# Editing a minibinder against 3-dehydroquinate dehydratase

The starting design is a 63-residue minibinder that lays its first strand alongside a strand of its target, 3-dehydroquinate dehydratase from Francisella tularensis subsp. mediasiatica. All structures and changes in binding described here come from computation, not measurement.

Target sequence: MDVLVINGPNLNLLGTRQPRFYGHKTLADINNDLLKIAKENNINIDFYQSNHEGQIIDKIQQTAAKIIIINPAAFTHTSVAIRDAFLAINKPFIEIHLSNIYNREEFRTKSFLSDIAYGCIFGFGPNGYTLALIEAINYINMKGE

Starting design: MRFLVEGRILEDGTYQFAIRPLDLTPKTSERYKKIKEELKNKKFTKEELEKTHSEALKELHKQ

The predicted pose of the binder on its target:
Amino acid sequence: MDVLVINGPNLNLLGTRQPRFYGHKTLADINNDLLKIAKENNINIDFYQSNHEGQIIDKIQQTAAKIIIINPAAFTHTSVAIRDAFLAINKPFIEIHLSNIYNREEFRTKSFLSDIAYGCIFGFGPNGYTLALIEAINYINMKGE
Amino acid sequence: MRFLVEGRILEDGTYQFAIRPLDLTPKTSERYKKIKEELKNKKFTKEELEKTHSEALKELHKQ
Repeated sequence: MDVLVINGPNLNLLGTRQPRFYGHKTLADINNDLLKIAKENNINIDFYQSNHEGQIIDKIQQTAAKIIIINPAAFTHTSVAIRDAFLAINKPFIEIHLSNIYNREEFRTKSFLSDIAYGCIFGFGPNGYTLALIEAINYINMKGE
Repeated sequence: MRFLVEGRILEDGTYQFAIRPLDLTPKTSERYKKIKEELKNKKFTKEELEKTHSEALKELHKQ
């Protein structure tokens, strides 16, 4: 397993609920796009979505992935537990958000993950996932040399 | 090297973006200045964004 993509709470509703704010792409559509890119680059990729903080923590702890891409959704602003899970396993991860969280309300400018992330990508809508995967592949290729 | 990428989707569907390296060295700082100027005020299609973003980060990661 090379890359694990974790999607936090409510992201299972992407593209079907409030498409005016998040667009019409579903999580399945995004995952299919990422699978094509991973296949083209001979990268094994897995996907996980949960609304439950503890399940995300367990997934982070159990994964054999070399790098994690995470859209933590609302847990971005609340979860010391997810932060501590990443600190405990010492794997690189890329934090993503569909919108630019740093141009909005002050409570939306605080991430428990961004100061420890390998990279942060925000403000690109669903294409942020693609950018994160490209960088994850670059990371893996750089380490494999 | 750790990085932060800020994006903006414009009304016409194109993208603007900025890359900020978080672990600057003298070499990386020089490359960052060049890349920052190259990205300034430019608009990118989705395909251009993906290519330019990857190339810029690779340049910043050079030893």

Binder residues F3, V5 and G7 form backbone hydrogen bonds along target residues Y118, C120 and F122. The binder's V5, I9, Y15, F17 and L49 gather around target F124, while its second helix rests against the target helix bearing N127, T130, L131, I134 and E135. Each step edits the current lead, the best design so far.

## Step 1: E50S

Binder E50, in the second helix, lies against target T130, L131 and I134. With serine in its place, the design ranks lower and is set aside. Serine hardly reaches those residues, suggesting that it is too short to cover this patch.

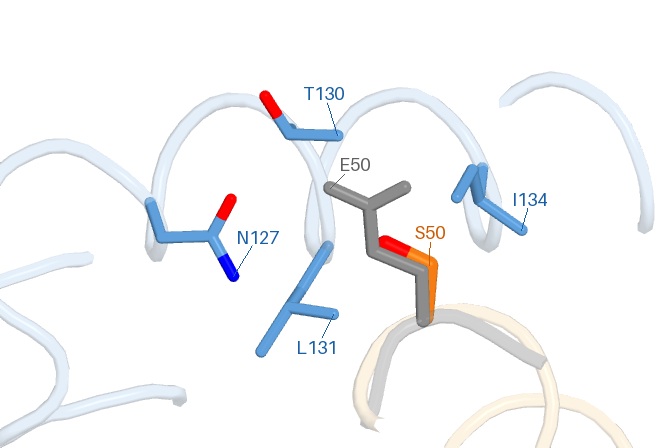
E50S near target T130, L131 and I134, with the old side chain gray, the new one orange and target residues blue. Each close-up shows one of several predicted models, with close polar atoms joined by dashes; the description keeps to bonds found in a majority of the models.

## Step 2: R2N

Binder R2, in the opening loop, leans on target Y118 and hydrogen-bonds to the backbone of target D115. Asparagine is predicted to weaken binding, so R2 stays. The shorter side chain only grazes target A117 and Y118, and binder F3 loses its backbone bond to Y118. Arginine may help secure this end of the strand.

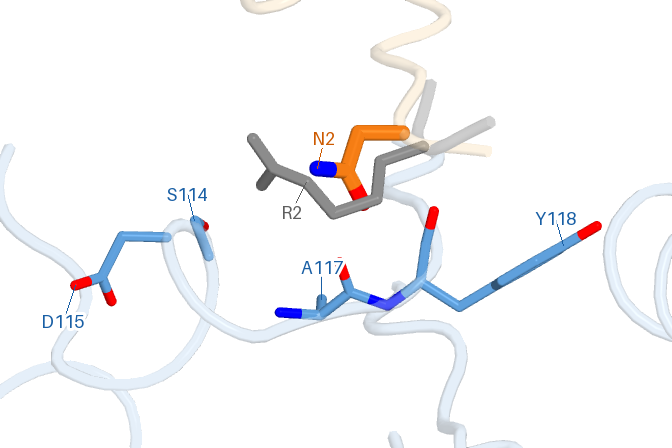
R2N beside target D115, A117 and Y118.

## Step 3: L49W

Binder L49 reaches from the second helix to target F124 and L131. Tryptophan is predicted to be severely damaging and is dropped. The binder cannot be placed reliably, leaving no contacts to interpret, though the large ring plausibly overfills the space.

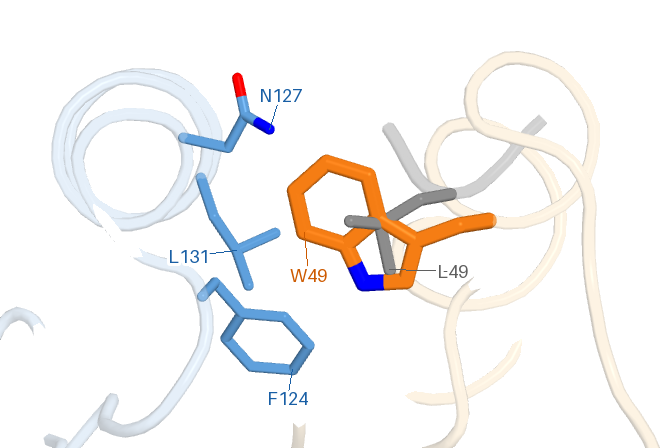
L49W with target F124, N127 and L131.

## Step 4: V5W

On the first strand, binder V5 pairs with the backbone of target C120 and F122 and touches I121 and F124. Tryptophan is predicted to be tolerated, ranking about level, and the current lead keeps valine. W5 preserves those contacts and adds a hydrogen bond to target E135, but binder F3 loses its hold on target Y118. Gains and losses may cancel.

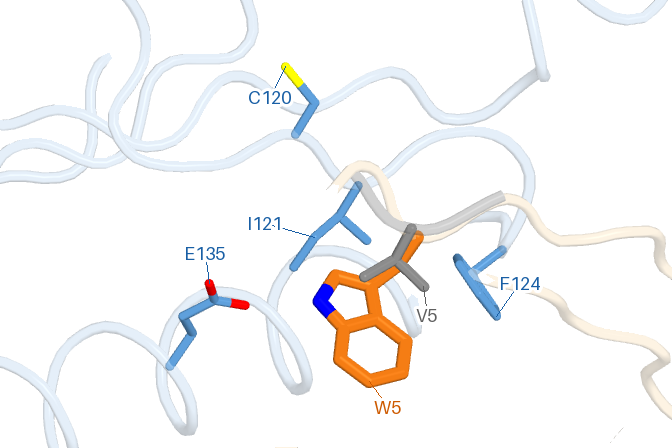
V5W among target C120, I121, F124 and E135.

## Step 5: K46H and E50W

In the second helix, binder K46 touches target N127 near the like-charged K25, while binder E50 covers target T130, L131 and I134. The pair ranks far lower, and neither replacement is kept. H46 hydrogen-bonds to target N127, and W50 trades target L131 for I37. New hydrogen bonds evidently do not guarantee improvement, but the loss cannot be assigned to either replacement alone.

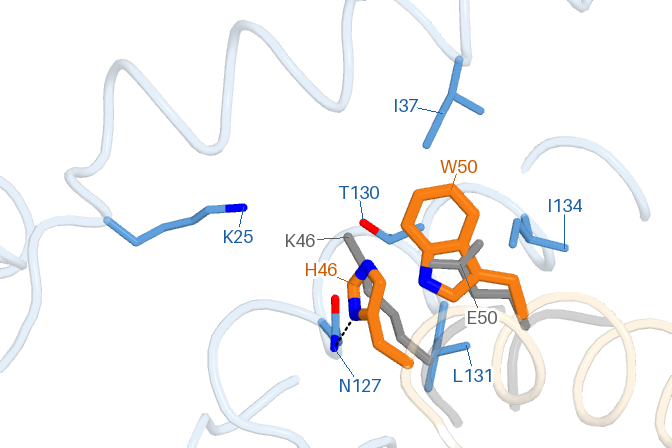
K46H and E50W with target K25, I37, N127, T130, L131 and I134.

## Step 6: E6Q

Binder E6, on the first strand, rests against target F122. Glutamine ranks slightly higher and enters the current lead. It only brushes target N100, Y102, F122 and F124, so contacts do not explain the small gain. Removing the charge while staying polar may help.

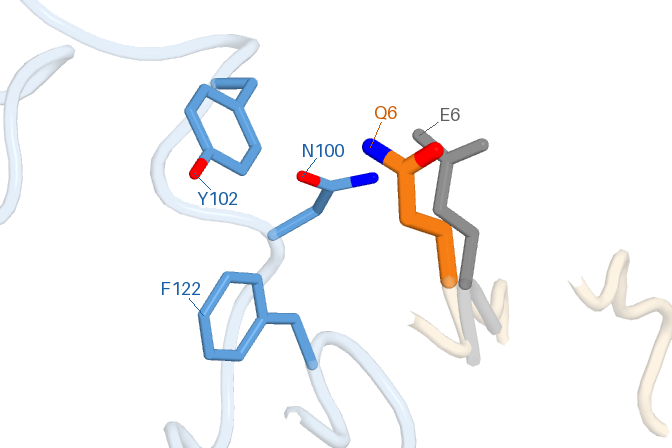
E6Q near target N100, Y102 and F122.

## Step 7: Q6L

Leucine now replaces binder Q6, which skims the surface around target F122. The predicted effect is negative, and glutamine remains. L6 settles against F122, but binder V5, E50 and H61 lose contacts with target I121, I134 and Y118, respectively. Closer local packing may come at the expense of the wider fit.

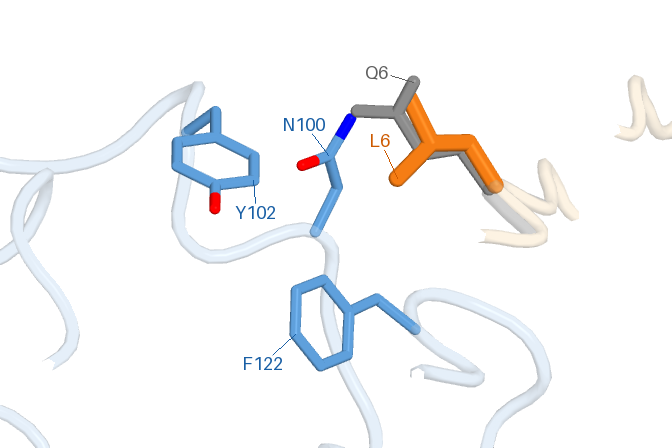
Q6L near target N100, Y102 and F122.

## Step 8: R2V and V5W

This step replaces binder R2, which holds target D115 and Y118, and binder V5, whose side chain meets target I121 and F124. The combination is predicted to weaken binding greatly and is discarded. V2 makes a backbone bond to target Y118 but none to D115, while W5 bonds to target E135 and leaves F124. Since V5W was tolerated on the earlier lead, suspicion falls on losing arginine or on the pairing.

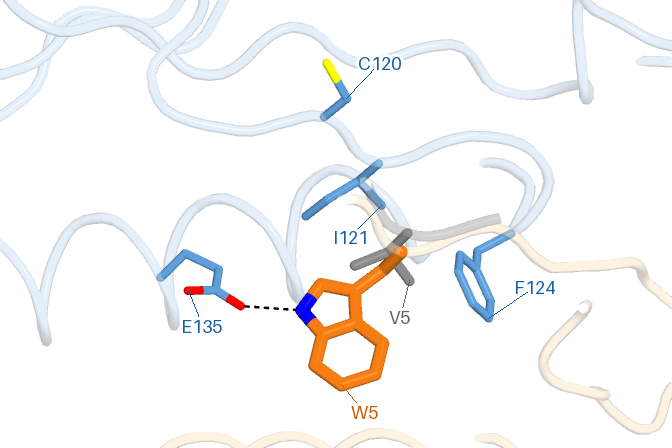
V5W with target C120, I121, F124 and E135.

## Step 9: Y15T and L57H

Binder Y15, on the second strand, contacts target F124, and binder L57, in the second helix, contacts target E135. The edited design ranks far lower and is not retained. No dependable binding arrangement emerges. Losing an aromatic neighbor of F124 could matter, but the two effects cannot be separated.

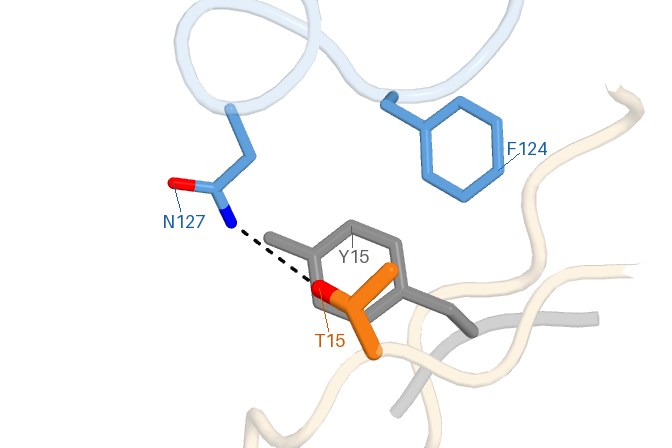
Y15T beside target F124 and N127.

## Step 10: I35V and E50I

Binder I35, in the first helix, has no consistent target contact, whereas binder E50 meets target T130, L131 and I134. Together the replacements are predicted to strengthen binding, and both join the current lead. V35 still makes no lasting contact, I50 rests on target T130, and binder Y15 gains a hydrogen bond to target N127. Isoleucine may suit this largely nonpolar patch, although neither replacement is tested alone.

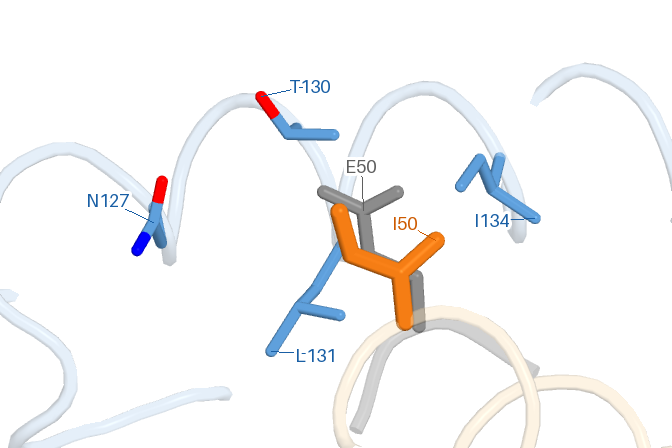
E50I with target N127, T130, L131 and I134.

## Step 11: H53S

Binder H53, in the second helix, sits against target L131 and E135. Serine is predicted to be damaging, so the current lead stands. S53 scarcely reaches either residue, probably leaving the space between the helices underfilled.

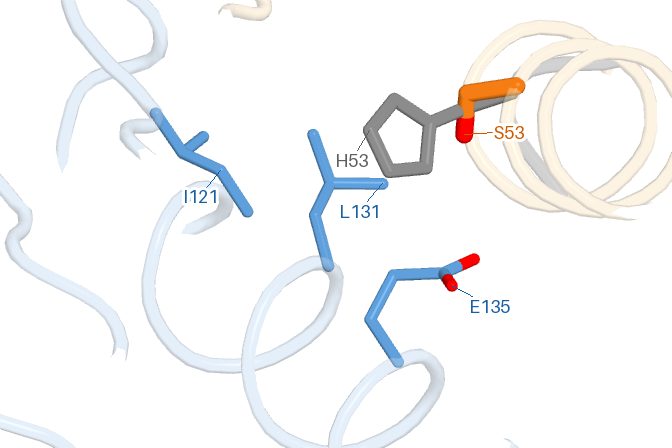
H53S near target I121, L131 and E135.

## Step 12: F17V

On the second strand, binder F17 meets target F124. Valine ranks lower and is not adopted. It still touches F124, but likely offers that ring less surface than phenylalanine does. Binder I50 also loses contact with target T130.

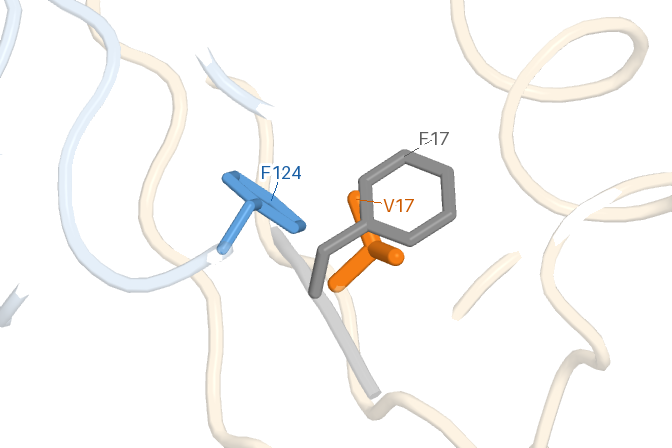
F17V beside target F124.

## Step 13: K46A

Binder K46 lies against target N127, with its positive charge close to target K25. Alanine has a negative predicted effect, and lysine stays. A46 makes only glancing contact with N127, suggesting that lysine's long side chain contributes more than any repulsion costs.

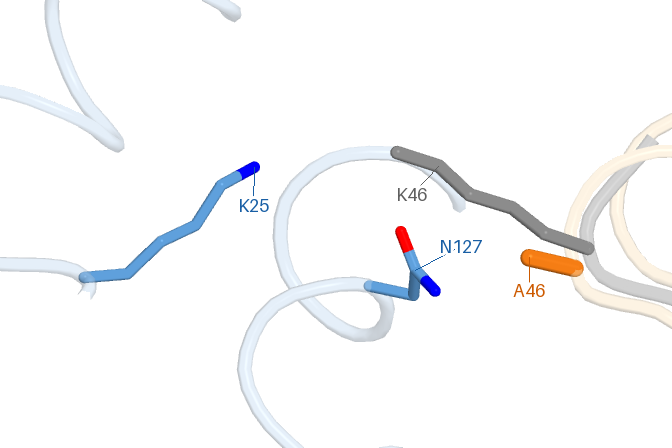
K46A with target K25 and N127.

## Step 14: F3S

On the first strand, binder F3 nestles among target Y118, G119, I121 and E135. Serine is predicted to weaken binding and is left behind. It keeps the backbone pairing and hydrogen-bonds to E135, which apparently cannot make up for the ring's lost packing.

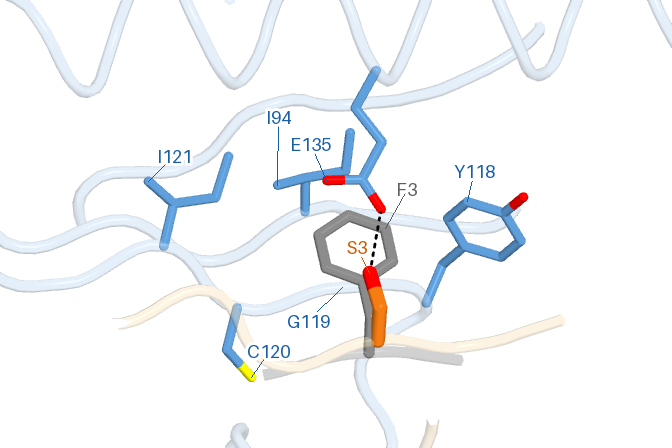
F3S among target Y118, G119, I121 and E135.

## Step 15: H53N

Binder H53, still against target L131 and E135, now becomes asparagine. The replacement is predicted to be advantageous and is carried forward. N53 keeps the L131 contact while giving up E135. Asparagine may fit more easily than histidine while reaching farther than serine, though no new contact explains the gain.

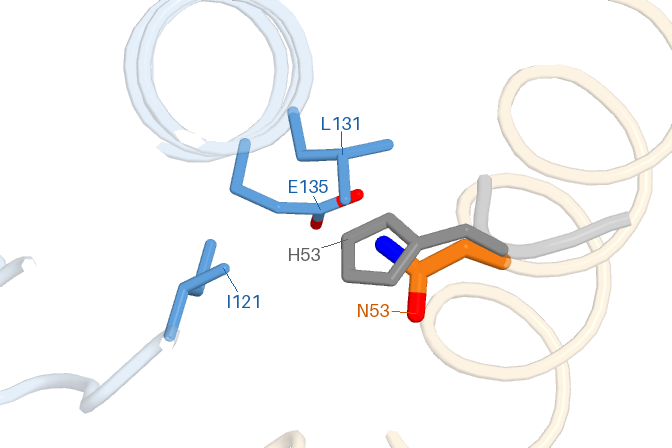
H53N near target I121, L131 and E135.

## Step 16: F3L and V5I

Binder F3 and V5 both touch target I121, with F3 also meeting target Y118, G119 and E135, and V5 meeting target F124. This pair ranks far lower, leaving the current lead unchanged. Backbone pairing survives and I5 retains valine's contacts, but L3 loses the ring's packing. That echoes F3S, although a cost from V5I cannot be excluded.

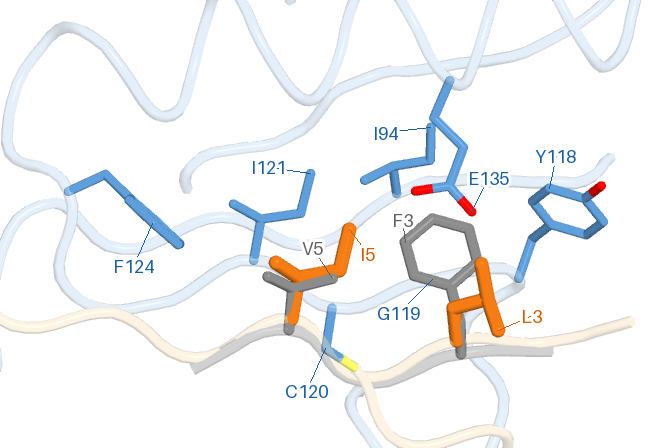
F3L and V5I with target Y118, G119, I121, F124 and E135.

## The final design

The best design carries E6Q, I35V, E50I and H53N. It ranks far higher than the start, and its interface is predicted with confidence.

Final sequence: MRFLVQGRILEDGTYQFAIRPLDLTPKTSERYKKVKEELKNKKFTKEELIKTNSEALKELHKQ

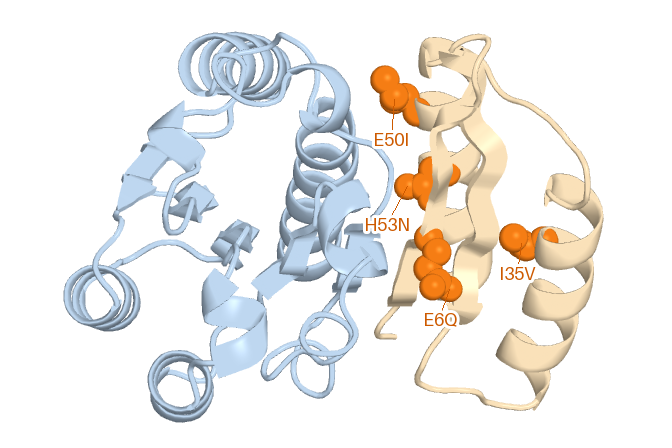
The whole final complex, with the target pale blue, the binder pale orange and side chains that differ from the start as orange spheres.

## What this target wants from a binder

The predictions favor a binder strand whose positions 3, 5 and 7 pair with the backbone of target Y118, C120 and F122. On the binder, they favor arginine at 2 to reach target D115, phenylalanine at 3 for packing and, slightly, neutral glutamine at 6. Valine suffices at 5. Around target F124, the preferred design keeps a hydrophobic cluster of binder V5, I9, Y15, F17 and L49.

Along the binder's second helix, the favored side chains are a long lysine at 46 against target N127, isoleucine at 50 against target T130 (tested only with I35V), and a compact, polar asparagine at 53 against target L131. The predictions argue against tryptophan at 49, against markedly shrinking positions 2, 3, 17, 46, 50 or 53, and against trading established packing for an extra hydrogen bond.